# Mutations at the interface of a nanobody designed against SdhE

The starting design was a 121-residue nanobody (VHH) modelled against a largely helical surface of the FAD assembly factor SdhE from Gammaproteobacteria. Binding was never measured, and every structure and outcome described here was computed.

Target sequence: MTPEEKKRRLVWQCRRGLKETDVVLNAYLDEHFLTATAEHQALFERLLACQDADMFEWFTGRTVPDDRELDAFVRHMLALLGRKD

Starting design: EVQLVESGGGVVQPGGSLRLSCAASGFTVSSSFLYWYRQAAGIERELIARILFSGSTKYVDSVKGRFTISRDNSENTMYLQMNSLRAEDTGLYYCAALYINLALPRIHSYWGQGTLVTVSS

Backbone model:
Amino acid sequence: MTPEEKKRRLVWQCRRGLKETDVVLNAYLDEHFLTATAEHQALFERLLACQDADMFEWFTGRTVPDDRELDAFVRHMLALLGRKD
Amino acid sequence: EVQLVESGGGVVQPGGSLRLSCAASGFTVSSSFLYWYRQAAGIERELIARILFSGSTKYVDSVKGRFTISRDNSENTMYLQMNSLRAEDTGLYYCAALYINLALPRIHSYWGQGTLVTVSS
Repeated sequence: MTPEEKKRRLVWQCRRGLKETDVVLNAYLDEHFLTATAEHQALFERLLACQDADMFEWFTGRTVPDDRELDAFVRHMLALLGRKD
Repeated sequence: EVQLVESGGGVVQPGGSLRLSCAASGFTVSSSFLYWYRQAAGIERELIARILFSGSTKYVDSVKGRFTISRDNSENTMYLQMNSLRAEDTGLYYCAALYINLALPRIHSYWGQGTLVTVSS
């Protein structure tokens, strides 16, 4: 599956009903997914498999993911989305 | 104290136009993702337009080509220009902002109280 085909499929998976998580996930998908490394693309897919309530806590900084790779990716994603170019 | 205040709503005929304003205080719009949501009676809020740091915009298909989101950093205000209004555009319109704190990357979200738009003959 090409990255472009994955992006089209992932659009549906980013519609989760929580407004803040939807915004963050869709912004990354739209602006960064296609130019991300294969490792980061896989980590984004892992993130989408997590529960919405957990992601909200991670994005708001209330908790952090137990998995160190996922924790690093969440921080990378938010830093990338907050950066002005 | 963070605050978002919407204005510009009202009653308009089909085919008409309105410009909604969202004035921010306590944070800067230039440092935030900015959104407009709408809520028709009896249904969930719908994200209809957004603008990112880059200036990149996205719209739901039902408003694409008719609505334009923008911001004015000098006035610390976001706008939604709504043209060619239809009856189905009737609803309560909310502005929202998502701020990303880069030091401990985490998000903060802020919401307005809403401004009512009624499109009727």

Residues were numbered sequentially along each chain, not by an antibody scheme. The binder's Phe33 and Tyr35 (CDR1) and Leu98 (CDR3) gathered around target Val23. In CDR2, Arg50 and Lys58 formed salt bridges with target Asp30, Ser56 hydrogen-bonded to target Glu31, and Phe53 lay near the target's C-terminus. CDR3 also reached the target's Glu20, Phe59, Thr60 and the helical stretch from Arg75 to Gly82. Each binder mutant was compared with its parent sequence, the best design up to that point.

1. S31Q+K58N yielded a binder predicted to grip the target less firmly than the parent sequence. Ser31 had only grazed target Lys84, whereas Lys58 had paired with target Asp30. The mutant could not be placed reliably on the target. A shorter, neutral asparagine cannot form that salt bridge, which may explain the decline, although neither mutation was tested alone.

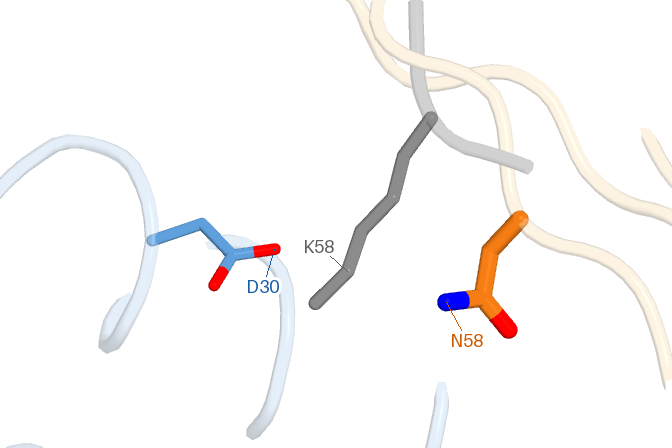
K58N beside target Asp30, with the old side chain in gray, the new one in orange and the target residue in blue. Each close-up shows one of several predicted models, with close polar atoms joined by dashes; a bond that most other predictions lack is treated as absent in the text.

2. As a result of L98F+I107N, much of the predicted affinity was lost. Leu98 had rested against target Glu20, Val23 and Val24. Ile107 had contacted target Glu20, Val24, Phe59 and Thr60, and shared a backbone hydrogen bond with Phe59. No dependable complex emerged. The larger ring may have crowded this mostly nonpolar patch, or the polar amide may have suited it poorly.

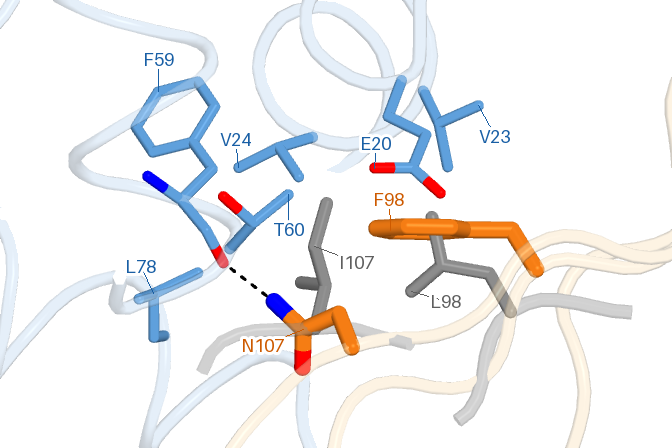
L98F and I107N with target Glu20, Val23, Val24, Phe59, Thr60 and Leu78.

3. The S31G+I107Q mutant probably bound less strongly, according to the model, and its position on the target was uncertain. Ser31 had been peripheral, so the likelier cause was a polar glutamine where Ile107 had met target Val24 and Phe59. Added flexibility from glycine in CDR1 could not be excluded.

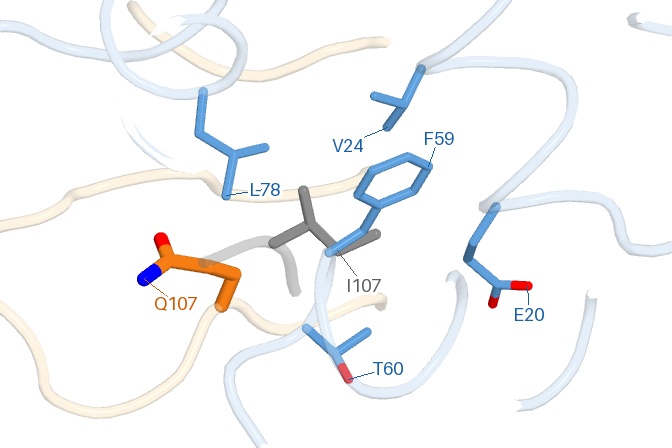
I107Q with target Glu20, Val24, Phe59, Thr60 and Leu78.

4. According to the prediction, the F53K+I107S mutant bound the target worse than the parent sequence. Phe53 had lain against target Leu81, Gly82 and Lys84, and the new contacts could not be assigned with confidence. Lysine may have been repelled by target Lys84, while serine offered little of isoleucine's nonpolar surface. Either could have been responsible, and the starting design remained the parent sequence.

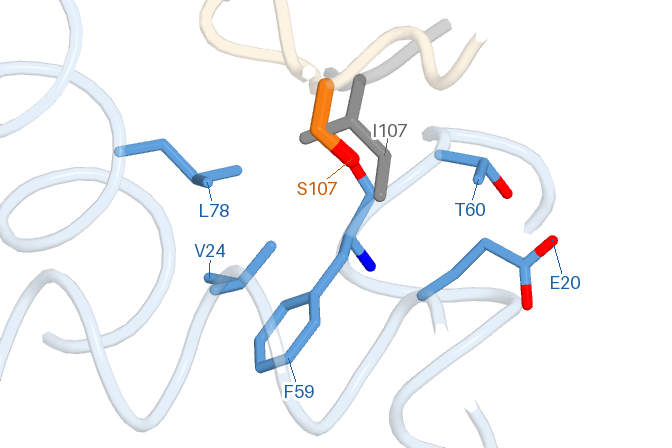
I107S among target Glu20, Val24, Phe59, Thr60 and Leu78.

5. F33I+L102I was predicted to leave the nanobody better able to bind the target. Phe33 had touched target Val23, Ala27 and Leu81, while Ile33 kept only Val23. Ile102 met target Ala79 and Gly82, as leucine had. Elsewhere, binder Ile100 parted from target Leu78, and binder Ile107 from target Glu20. These contacts did not explain the gain or show which mutation produced it. Both were carried forward.

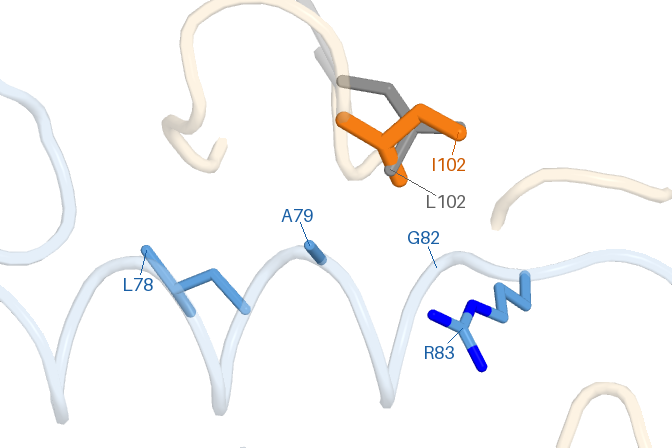
L102I with target Leu78, Ala79, Gly82 and Arg83.

6. The sequence containing I33A was computed to bind the target far more loosely. Ile33 had pressed against target Val23, and with alanine the model found no convincing arrangement of the two proteins. A methyl group was presumably too short to reach the valine, suggesting that this position needed a substantial hydrophobic side chain.

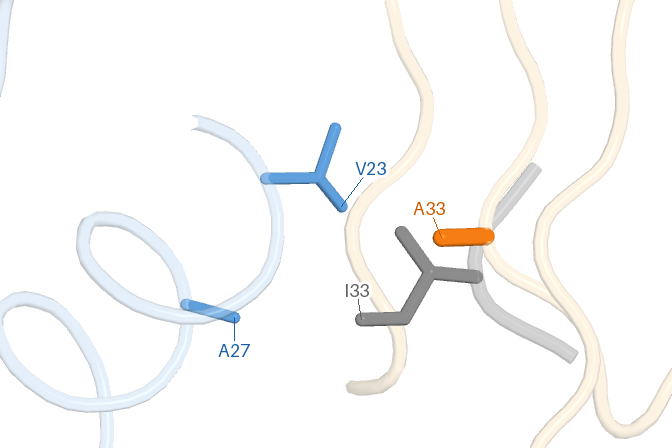
I33A with target Val23 and Ala27.

7. R106G yielded a binder expected to grip the target much less firmly than the parent sequence. Arg106 had leaned on target Thr60, whereas glycine only brushed that region. Binder Pro105 lost its contacts with target Arg75 and Leu78, and binder Leu104 its backbone hydrogen bond to Arg75. Renewed contacts of Ile100 with target Leu78 and Ile107 with target Glu20 did not compensate. Glycine may have loosened the shape of CDR3.

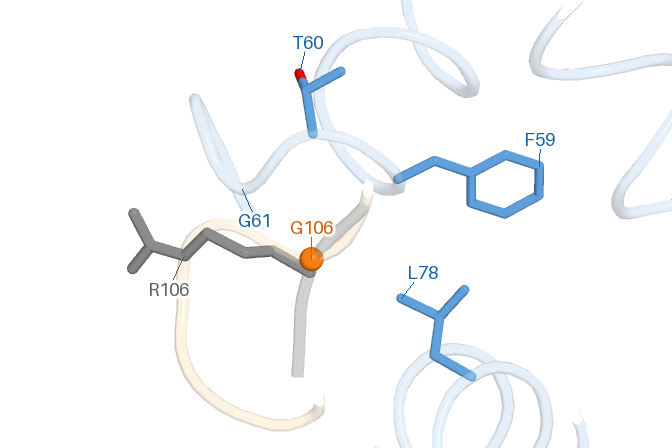
R106G with target Phe59, Thr60, Gly61 and Leu78.

8. As a result of Y35F, predicted affinity toward the target fell. The mutation removed only the tyrosine hydroxyl, and the ring sat against target Val23 both before and after. The contacts therefore offered no explanation, and Tyr35 stayed in the parent sequence.

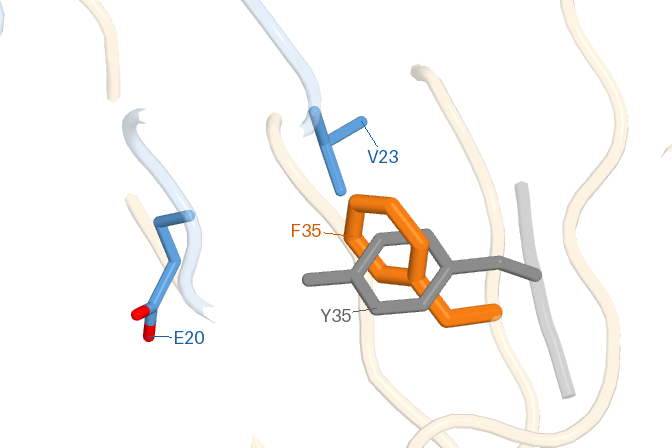
Y35F with target Glu20 and Val23.

9. The I102G mutant probably bound about as strongly as the parent sequence, judging by the model. Ile102 had covered target Ala79 and Gly82, while glycine made only glancing contact with target Leu78 and Ala79. This side chain thus appeared to contribute little, hinting that F33I had mattered more in mutant 5. Ile102 was retained.

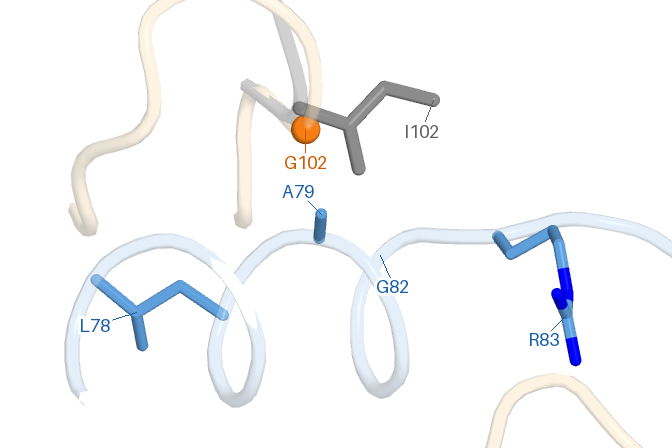
I102G with target Leu78, Ala79, Gly82 and Arg83.

10. According to the prediction, the Y35I+R106M mutant bound about as well as the parent sequence. Ile35 still met target Val23, and Met106 kept target Thr60 while adding Gly61. Binder Trp111 gained a contact with target Lys19, and Ile102 lost its contact with target Ala79. Methionine may have stood in for the long aliphatic stem of arginine, though opposing effects of the mutations could also have cancelled. Neither was kept.

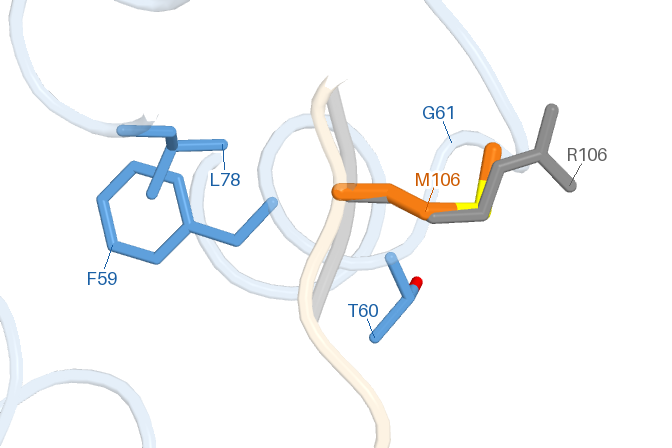
R106M with target Phe59, Thr60, Gly61 and Leu78.

11. S56I+R106G was predicted to leave the nanobody far less able to bind, with no trustworthy placement on the target. Isoleucine could not replace the hydrogen bond from Ser56 to target Glu31, and glycine removed the side chain resting on target Thr60. Because R106G alone had already caused a large decline, the cost of S56I remained unknown.

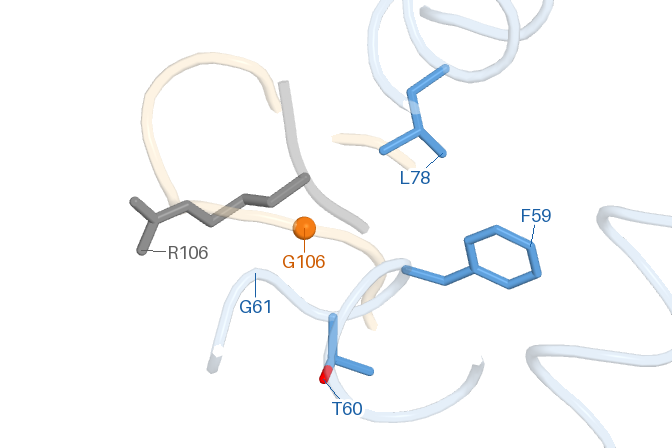
R106G, from the S56I+R106G mutant, with target Phe59, Thr60, Gly61 and Leu78.

12. The sequence containing P105D bound the target more loosely in the model. Pro105 had contacted target Arg75 and Leu78, while aspartate kept only Arg75 and formed no salt bridge with it. Binder Leu104 lost its backbone hydrogen bond to that arginine and Ile102 left target Ala79, although Ile100 gained target Leu78. A small charged residue may have disturbed the seating of the loop along this helix.

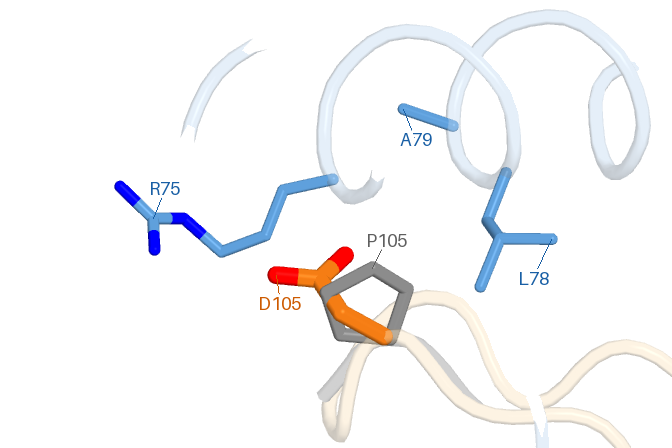
P105D with target Arg75, Leu78 and Ala79.

13. S56Y+P105K yielded a binder predicted to grip the target far less firmly than the parent sequence. No reliable complex was obtained, so causes could only be inferred from the old contacts. Tyrosine was perhaps too large to reproduce the hydrogen bond from Ser56 to target Glu31, and lysine would have brought a positive charge close to target Arg75. Their effects were not separated.

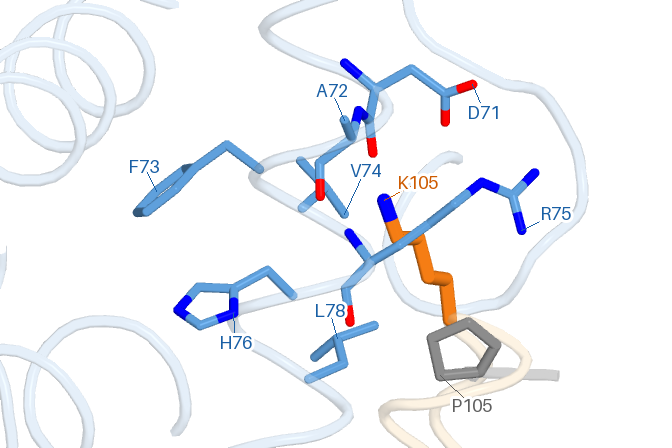
P105K, with the mutant laid onto the parent sequence's pose, beside target Asp71 through His76 and Leu78.

14. As a result of Y35T, predicted affinity toward the target was gained. Threonine touched target Val23 just as tyrosine had, so the contacts did not account for the difference. A compact side chain bearing a hydroxyl may have suited this site, consistent with the decline for phenylalanine and the lack of gain in the double mutant containing Ile35. Y35T joined the parent sequence.

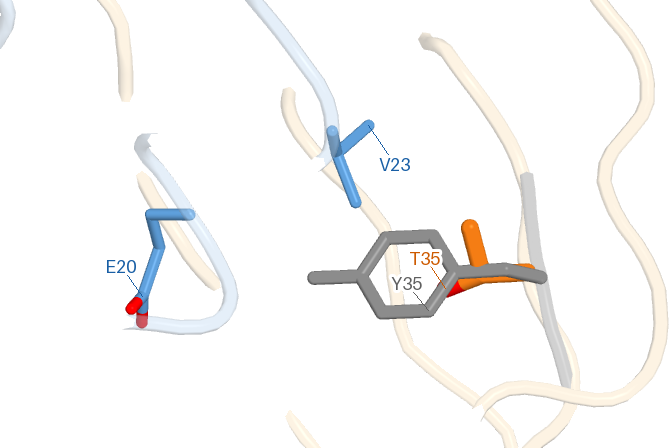
Y35T with target Glu20 and Val23.

15. The R50H mutant probably bound less strongly, as modelled. Arg50 had formed a salt bridge with target Asp30, whereas histidine, shorter and mostly uncharged, made no persistent contact with the target. Binder Arg45 gained a backbone hydrogen bond to target Lys19 and Ile100 reached target Leu78, but these apparently did not offset the missing charge pair. Arg50 was kept.

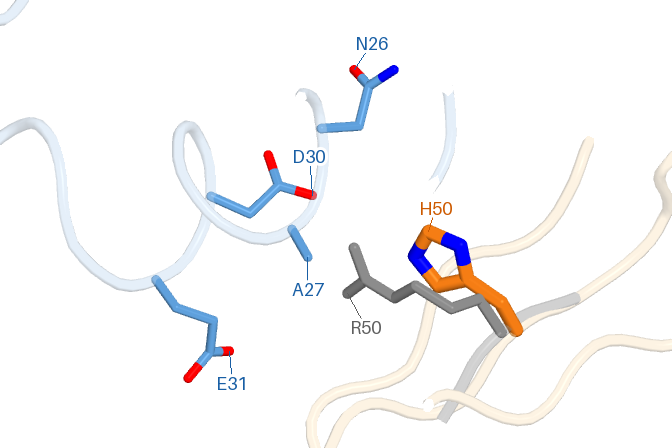
R50H with target Asn26, Ala27, Asp30 and Glu31.

16. According to the prediction, the F53I mutant bound the target far better than the parent sequence. In that parent, Phe53 had lain against target Leu81, Gly82 and Arg83, while Ile53 met Gly82 and Lys84. Binder Ser31 gained a hydrogen bond to target Lys84, and Ile107 lost contact with target Val24. The smaller branched side chain may have let the target's C-terminal tail settle against CDR1. F53I was carried forward.

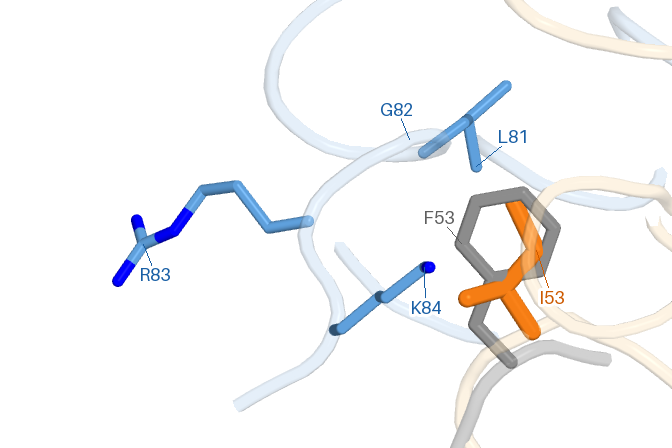
F53I with target Leu81, Gly82, Arg83 and Lys84.

17. P105Y was predicted to leave the nanobody about as able to bind the target as before. Tyrosine kept proline's contact with target Arg75 but not Leu78. Binder Thr35 also parted from target Val23, and Trp111 lost a hydrogen bond to target Glu20. Since aspartate had likewise lost Leu78 yet lowered predicted affinity, the broad ring may have compensated by lying against the arginine. Pro105 was retained.

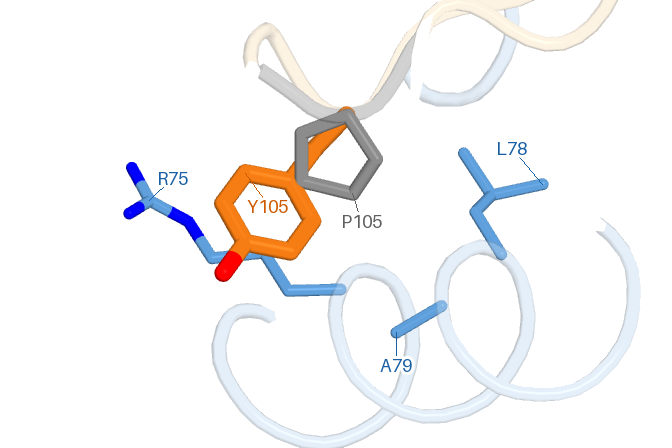
P105Y with target Arg75, Leu78 and Ala79.

The best design overall was mutant 16, which carried F33I+Y35T+F53I+L102I relative to the start. Its interface was modelled with confidence, and it was predicted to bind far better than the starting design.

Final design: EVQLVESGGGVVQPGGSLRLSCAASGFTVSSSILTWYRQAAGIERELIARILISGSTKYVDSVKGRFTISRDNSENTMYLQMNSLRAEDTGLYYCAALYINIALPRIHSYWGQGTLVTVSS

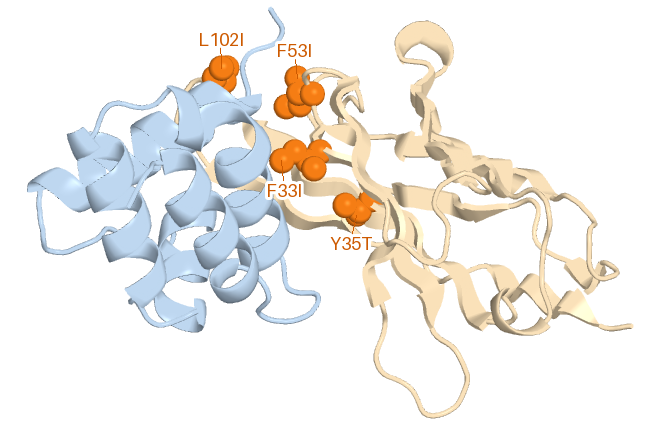
The final complex, with the target in pale blue, the binder in pale orange and the side chains introduced by F33I+Y35T+F53I+L102I as orange spheres.

Taken together, the predictions favored compact, branched side chains at the binder's three aromatic sites in CDR1 and CDR2. Target Val23 was best served by Ile33 and Thr35, alongside Leu98, while alanine at 33 and phenylalanine at 35 were disfavored. At the target's C-terminal end, isoleucine at 53 gave the largest predicted gain, and binder Ser30 and Ser31 hydrogen-bonded to target Lys84 in the final complex.

The target's acidic residues were matched by positive charges and hydrogen-bond donors on the binder: Arg50 and Lys58 for Asp30, Ser54 and Ser56 for Glu31, and Ser109 and Trp111 for Glu20. Of these, only Arg50 was tested by a single mutation.

In CDR3, the predictions favored proline or tyrosine at 105 beside target Arg75, a long side chain at 106 against target Thr60, and isoleucine at 107 against target Phe59, while position 102 was tolerant. They argued against charged residues at 105, glycine at 106 and polar residues at 107, although the evidence for Lys105 and for position 107 came only from double mutants.